# Shaping a minibinder for 6,7-dimethyl-8-ribityllumazine synthase

The target is bacterial 6,7-dimethyl-8-ribityllumazine synthase.

Target sequence: MTRTIEGSVESGGDDRYGIVAGRFNGFITESLLKGALDGLRRHGADEDRIDVVWVPGAFEIPLVARNMAASGRYGAVICLGCVIRGATPHFDYVAGEAANGIAAASRDTGVPVIFGVLTTENLEQAIERAGTKAGNRGWDAALAALEMADVMRKLGGPGGPGGPGGPGGPGGPGGPSRPGDPE

Starting binder: HNSFLSKEEQEKIIINEMKYAAKQYAIIERLKKENEEDEDEDLEEMLEKGLVEIAKNYDSLAIMLEELNQ

Predicted structure:
């Protein structure tokens, strides 16, 4: 029989979640953040386990996301931002660098780094995806983060398929005992 | 390094950016009118913040245009 491993969208264990938010198009990113926080809270992530870092724009997201992912403090990192084609002549470059950098941050660290950055042709599309007709990309990113954190735990954690996780991963041999954990 | 933008070219760029901001402002005003019958409070808040943000950008561009023409 095929073994199927699926992540729960419920927050597991003592997982922490990082959020990196780009300030450019801030009224949209704030709505994405509201959706992401709501998604985490409704699925068991207490507010004191969530860290939010604001950066100037989507181009700066990958640097901070990678830093947070590499720290070992988070079960997943959520990236939120909004890039709209229009006045800025660098749309393709900014959108591409954000997407590539976020994917690389996840690949390089082994920690889920979730792409919740809107890249749209116009303002109306961004508004539609930030909590209106087309849902909230921030909410979806939060659920993806919860699911991926759990998938990685099950792949590498005690009692999961494949045995103990890799070094520094969630659920690895040293996972539960961290320096400075009382707080 | 030499400046390659004349006063006229800078003025045209600023005016084009102001036109873009005005179009975005109009889009948000239309969306607010459409939201009146839906009464979505979260959407209304986002749209209000958008109007404020875009108006600030427009005002900044208007100041730049005035300073360029002094």
């Amino acid at each position: 029989m095929t073994r199927t491993i699926e992540g729960s969208v419920e927050s597991g264990g003592d997982d922490r979640y990082g959020i990196v938010a780009g300030r450019f198009n801030g009224f949209i990113t704030e709505s994405l953040l509201k959706g992401a926080l709501d998604g985490l809270r409704r699925h068991g992530a207490d507010e004191d386990r969530i860290d939010v870092v604001w950066v100037p724009g989507a181009f700066e997201i990958p640097l901070v996301a990678r830093n947070m992912a590499a720290s070992g403090r988070y079960g997943a990192v959520i990236c939120l931002g909004c890039v709209i084609r229009g006045a800025t002549p660098h749309f393709d470059y900014v959108a591409g660098e954000a997407a590539n950098g976020i994917a690389a941050a996840s690949r390089d660290t082994g920690v889920p780094v979730i792409f919740g950055v809107l890249t749209t042709e116009n303002l109306e599309q961004a508004i539609e995806r930030a909590g209106t007709k087309a849902g909230n990309r921030g909410w979806d990113a939060a659920l993806a983060a919860l699911e991926m954190a759990d998938v990685m735990r099950k792949l590498g954690g005690p009692g999961g398929p494949g045995g103990p996780g890799g070094p520094g991963g969630p659920g690895g041999p040293g996972g539960p005992s961290r320096p400075g954990d009382p707080e | 390094h030499n400046s390659f933008l004349s006063k006229e070219e800078q003025e045209k760029i600023i005016i084009n950016e102001m036109k873009y901001a005005a179009k975005q402002y109009a889009i948000i005003e239309r969306l607010k009118k459409e939201n009146e019958e839906d009464e979505d409070e979260d959407l209304e808040e986002m749209l209000e913040k958008g109007l404020v943000e875009i108006a600030k950008n427009y005002d900044s561009l208007a100041i730049m245009l005035e300073e360029l023409n002094q």

Every structure and every effect on binding here is a computed prediction about the interface, not a measurement.

## The middle of the two binder helices

Problem: What follows from swapping the binder's L to F at position 31, M to D at position 46 and E to I at position 53?

Solution: Computed binding falls sharply, and no reliable pose emerges. Binder L31 and M46 had packed against target I127, while E53 hydrogen-bonded to the backbone of target G26 and F27. Burying a charge or losing those bonds could be responsible. The starting binder remains the template, the best design so far.

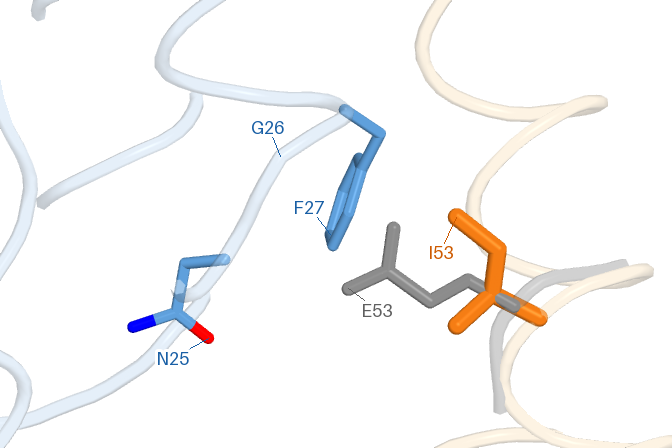
E to I at position 53, overlaid on the earlier pose near target N25, G26 and F27, with the old side chain gray, the new orange and the target blue. Only one of the repeated predictions is pictured each time, with dashes for its possible hydrogen bonds; only those that persist from model to model count as bonds in the text.

Problem: What about L to Y at position 43 and G to W at position 50, both in helix 2?

Solution: The pair is expected to reduce affinity greatly. Binder L43 had rested on target T132, and G50 grazed target F27. Tryptophan may not fit where glycine sat, but the variant's placement is uncertain.

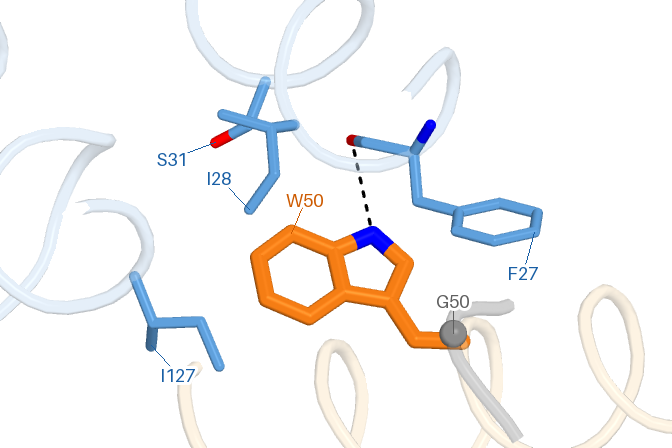
G to W at position 50, with target F27, I28, S31 and I127.

Problem: How does the binder take Q to L at position 24, I to Y at position 27 and G to M at position 50?

Solution: Computed binding drops steeply, with no trustworthy pose. Binder Q24 had packed against target L123, and I27 brushed target E124. Both trials that enlarge G50 fare badly, suggesting tight space, though neither isolates it.

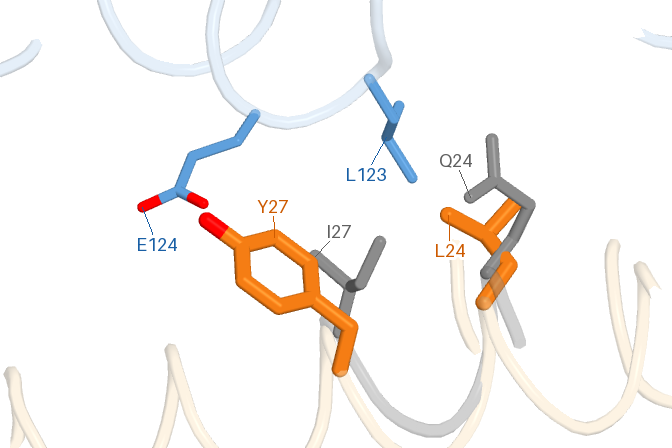
Q to L at position 24 and I to Y at position 27, overlaid on the earlier pose near target L123 and E124.

## The flanks near target G86 and K34

Problem: Suppose helix 1 takes I to L at position 14, Y to K at position 20 and I to T at position 27. What happens?

Solution: Predicted affinity holds about level, and the template stays. Binder Y20 lay against target G86 and A87, whereas K20 only skims G86, so the ring seems dispensable. Position 27 still grazes target E124, and position 14 has no steady partner.

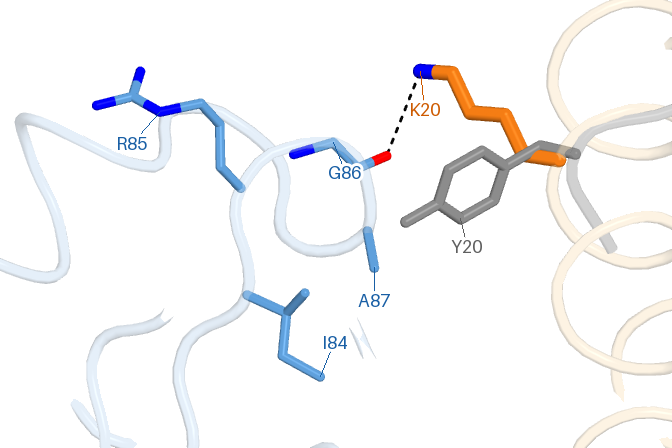
Y to K at position 20, with target I84 through A87.

Problem: Where do S to D at position 3, I to T at position 27 and E to Y at position 45 lead?

Solution: Computed binding goes up, and this becomes the template. Binder E45 gives up its salt bridge to target K34, and binder D42 takes it over. None of the new residues steadily touches the target, so the contacts leave the gain unexplained.

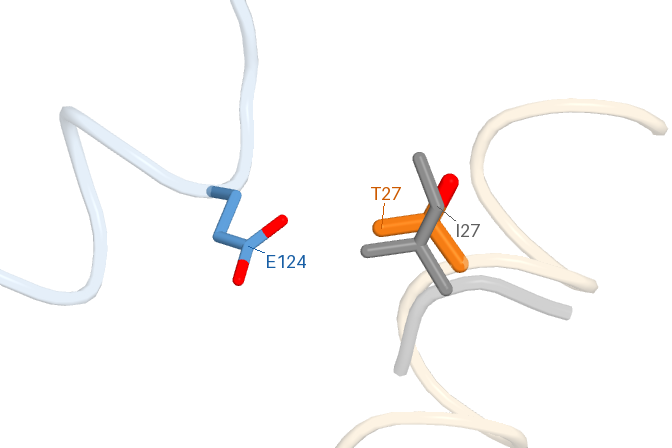
I to T at position 27, with target E124.

Problem: What comes of Y to L at position 20, Y to D at position 45 and N to R at position 57?

Solution: These swaps are expected to enhance affinity, and all carry forward. Binder L20 keeps target G86 but not A87, and D45 forms a salt bridge with target K34. Where N57 had no steady contact, the longer R57 lies against target F24 and hydrogen-bonds to N25. Binder I13 and E17 also engage target T88 and A87, respectively. Any of these could contribute.

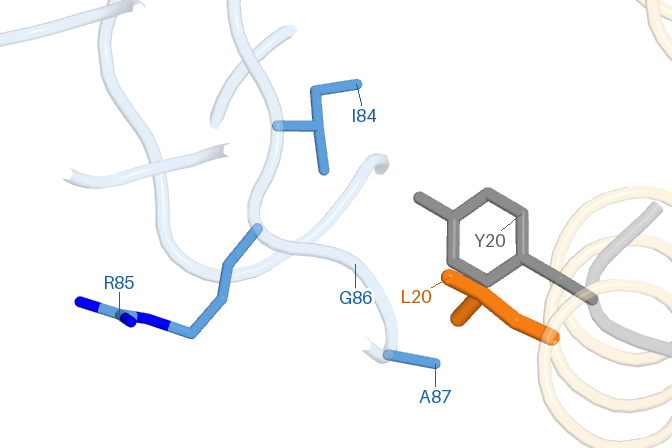
Y to L at position 20, with target I84 through A87.

## Around target F27 and L123

Problem: What do you expect from I to P at position 28, L to M at position 31 and K to Q at position 49?

Solution: Computed binding plunges, leaving no dependable pose. Binder I28 had packed against target F27 and L123, L31 met target I127, and K49 paired with target E30. Proline in a helix is a natural suspect, although the other swaps may matter.

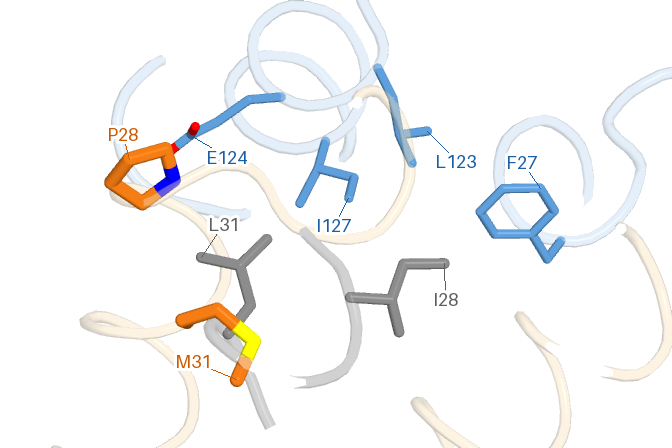
I to P at position 28 and L to M at position 31, overlaid on the earlier pose near target F27, L123, E124 and I127.

Problem: How do L to Y at position 20, Q to M at position 24 and E to T at position 37 fare?

Solution: Predicted affinity is essentially unchanged, so none is kept. Binder Y20 adds a hydrogen bond to the backbone of target R85, M24 meets target L123 as glutamine did, and loop position 37 stays uninvolved. Lost contacts from binder I13 and E17 may offset the additions.

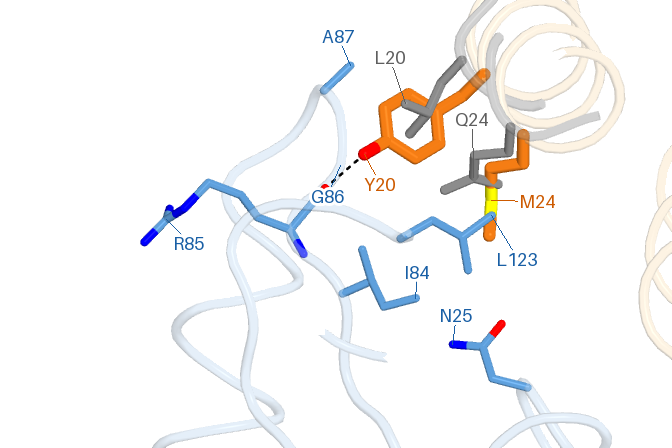
L to Y at position 20 and Q to M at position 24, with target R85, G86 and L123.

Problem: And L to G at position 20, M to F at position 46 and R to M at position 57?

Solution: This trial is expected to reduce affinity substantially. Binder F46 keeps methionine's partners and adds target S31 and T132, but G20 and M57 lose hold of the target, and the salt bridge from K49 to target E30 disappears. Wider packing at one position apparently cannot rescue the set.

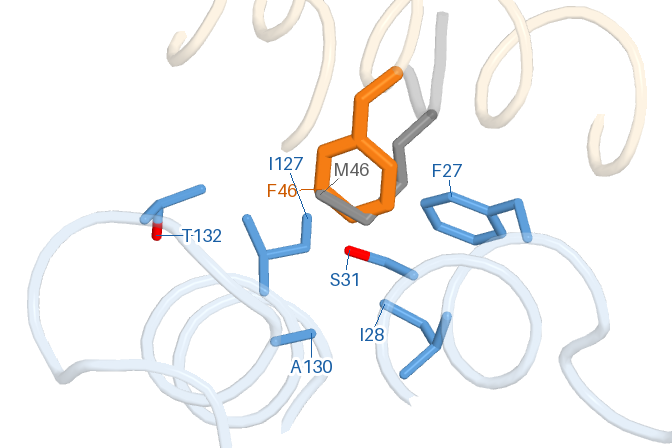
M to F at position 46, with target F27, I28, S31, I127 and T132.

Problem: What results from I to L at position 13, I to S at position 28 and R to H at position 30?

Solution: Computed binding goes far down, and the binder cannot be placed reliably. Its I13 had touched target T88, and R30 formed a salt bridge with target E124. Histidine is shorter and usually neutral, while small, polar serine probably covers target F27 and L123 poorly.

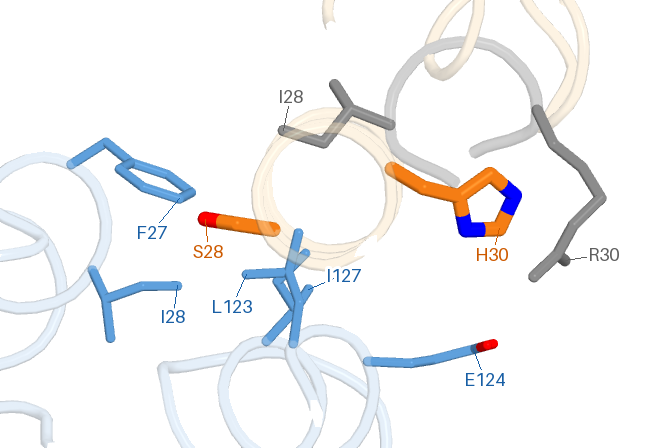
I to S at position 28 and R to H at position 30, overlaid on the earlier pose near target F27, L123 and E124.

Problem: What does Q to M at position 24 do alongside I to L at position 54?

Solution: Computed binding rises, giving a new template. Binder M24 now reaches target I84 as well as L123, a plausible fit for a flexible nonpolar chain, while L54 only brushes target F27. Binder N16 and T27 gain contacts as I13, E17 and L43 lose theirs. M24 brought no net gain in different company, so credit belongs to the pair.

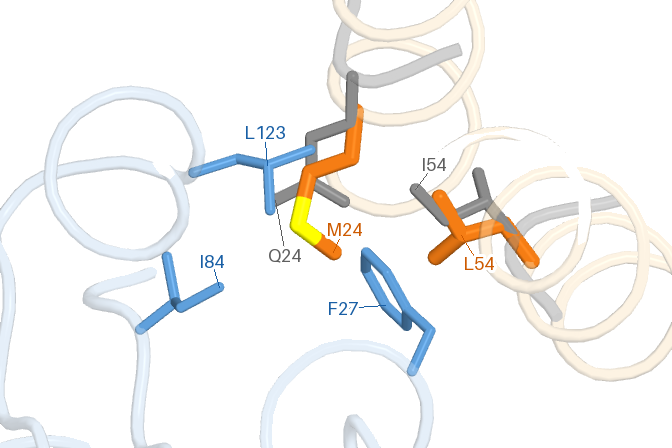
Q to M at position 24 and I to L at position 54, with target F27, I84 and L123.

Problem: How does this template respond to L to Y at position 20 and M to K at position 24?

Solution: Predicted affinity falls a long way. Binder Y20 settles against target G86 and A87, while K24 keeps target L123 but loses I84. Because tyrosine was tolerated earlier, a charge beside those nonpolar residues is the likelier cause.

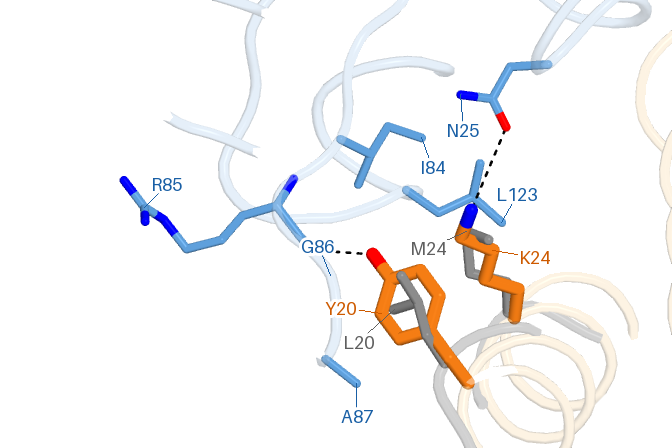
M to K at position 24 and L to Y at position 20, with target I84, G86, A87 and L123.

## The target's F24 to F27 stretch and the binder's periphery

Problem: What happens with M to T at position 24 and R to Q at position 57?

Solution: The swaps are expected to reduce affinity markedly. Binder T24 loses target I84 and scarcely reaches L123. Q57 merely skims target F24, without the hydrogen bond to N25. Both side chains may be too short.

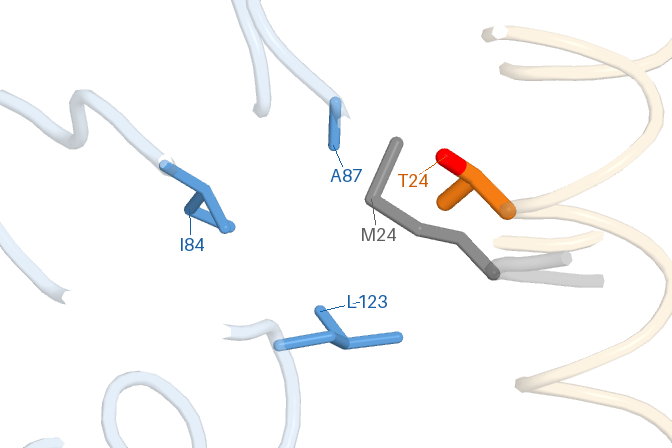
M to T at position 24, with target I84, A87 and L123.

Problem: Consider I to V at position 28, E to N at position 53 and R to K at position 57. What changes?

Solution: Computed binding goes down heavily. Binder V28 retains target F27 but loses L123, N53 lacks glutamate's hydrogen bonds to the backbone of target N25, G26 and F27, and K57 only grazes target F24. Keeping a positive charge at 57 does not preserve arginine's contacts here.

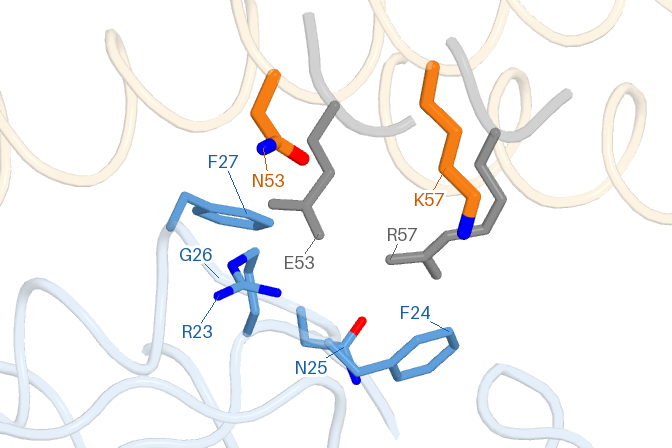
E to N at position 53 and R to K at position 57, with target R23 through F27.

Problem: What if I to V at position 28 comes with E to Q at position 53?

Solution: Computed binding declines, though less severely. Binder Q53 has glutamate's length and keeps the backbone bonds to target G26 and F27, but not N25. V28 loses target F27 and hardly meets L123. Either the missing charge or the thinner packing could explain it.

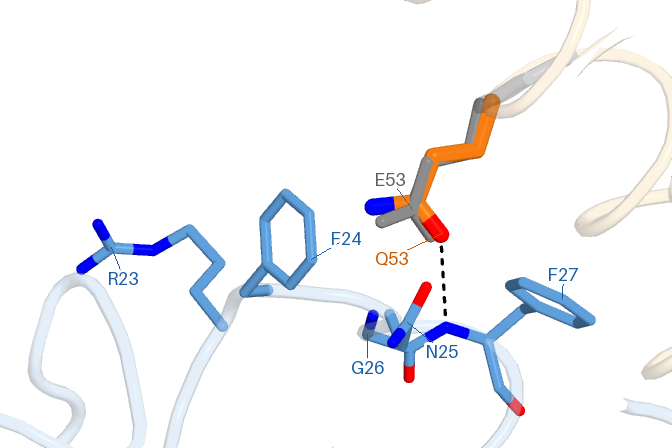
E to Q at position 53, with target R23 through F27.

Problem: Where do L to I at position 31, K to Q at position 49 and E to T at position 53 leave us?

Solution: A large loss of affinity is predicted. Binder I31 picks up target E124, but Q49 cannot form the salt bridge to target E30, and T53 touches target F27 without the backbone hydrogen bonds. The bridge from binder D45 to target K34 also goes. These polar losses probably dominate.

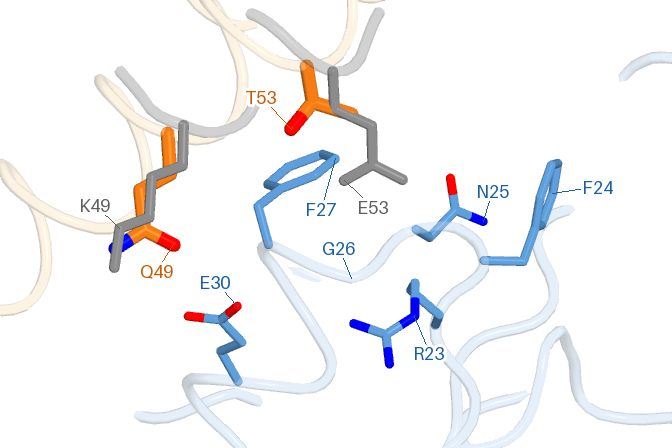
E to T at position 53 and K to Q at position 49, with target N25, G26, F27 and E30.

Problem: What is the effect of E to A at position 41 and L to V at position 68, both in helix 2?

Solution: Computed binding stays about the same, and the template stands. Neither position steadily contacts the target before or after, which may explain the indifference.

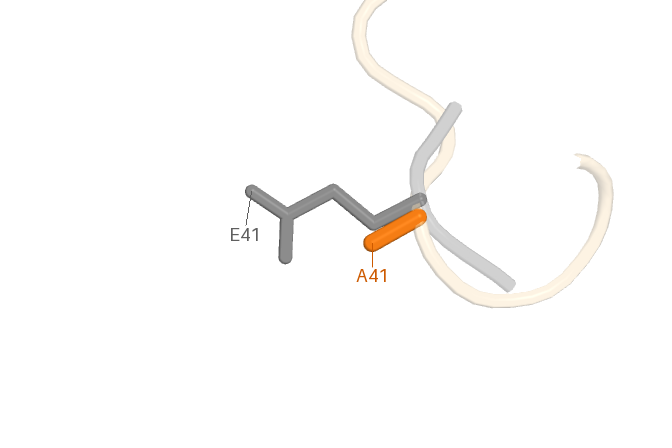
E to A at position 41, with no target residue near enough to draw.

## The whole interface

The best design carries D3, L20, M24, T27, D45, L54 and R57, and its predicted binding is far stronger than the starting binder's.

Final binder: HNDFLSKEEQEKIIINEMKLAAKMYATIERLKKENEEDEDEDLEDMLEKGLVELAKRYDSLAIMLEELNQ

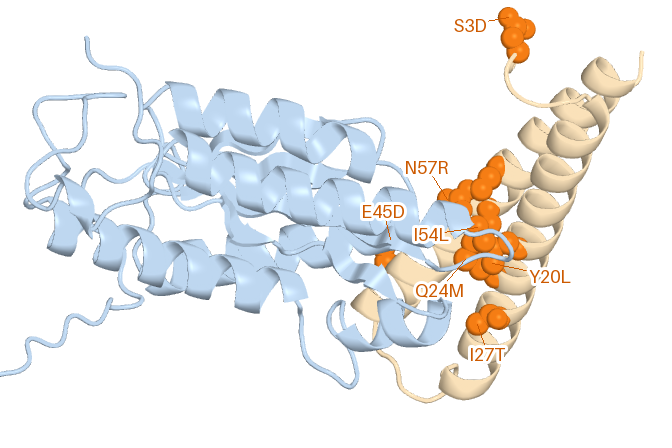
The final complex, with the target pale blue, the binder pale orange and side chains changed from the start as orange spheres.

The predictions favor a nonpolar center: binder M24 against target I84 and L123, binder I28 against target F27 and L123, and binder M46 against target F27 and I127. Beside it they favor long polar side chains, with glutamate at 53 bonding to the backbone of target N25 through F27, and arginine at 57 meeting target F24 and N25. Binder R30, D45 and K49 complement target E124, K34 and E30, respectively. Positions 20 and 45 appear more tolerant.

The predictions disfavor designs with bulk at 50, lysine or threonine at 24, aspartate at 46, proline or smaller residues at 28, or the tested replacements for E53 and R57. Because every trial combines swaps, these preferences remain inferences.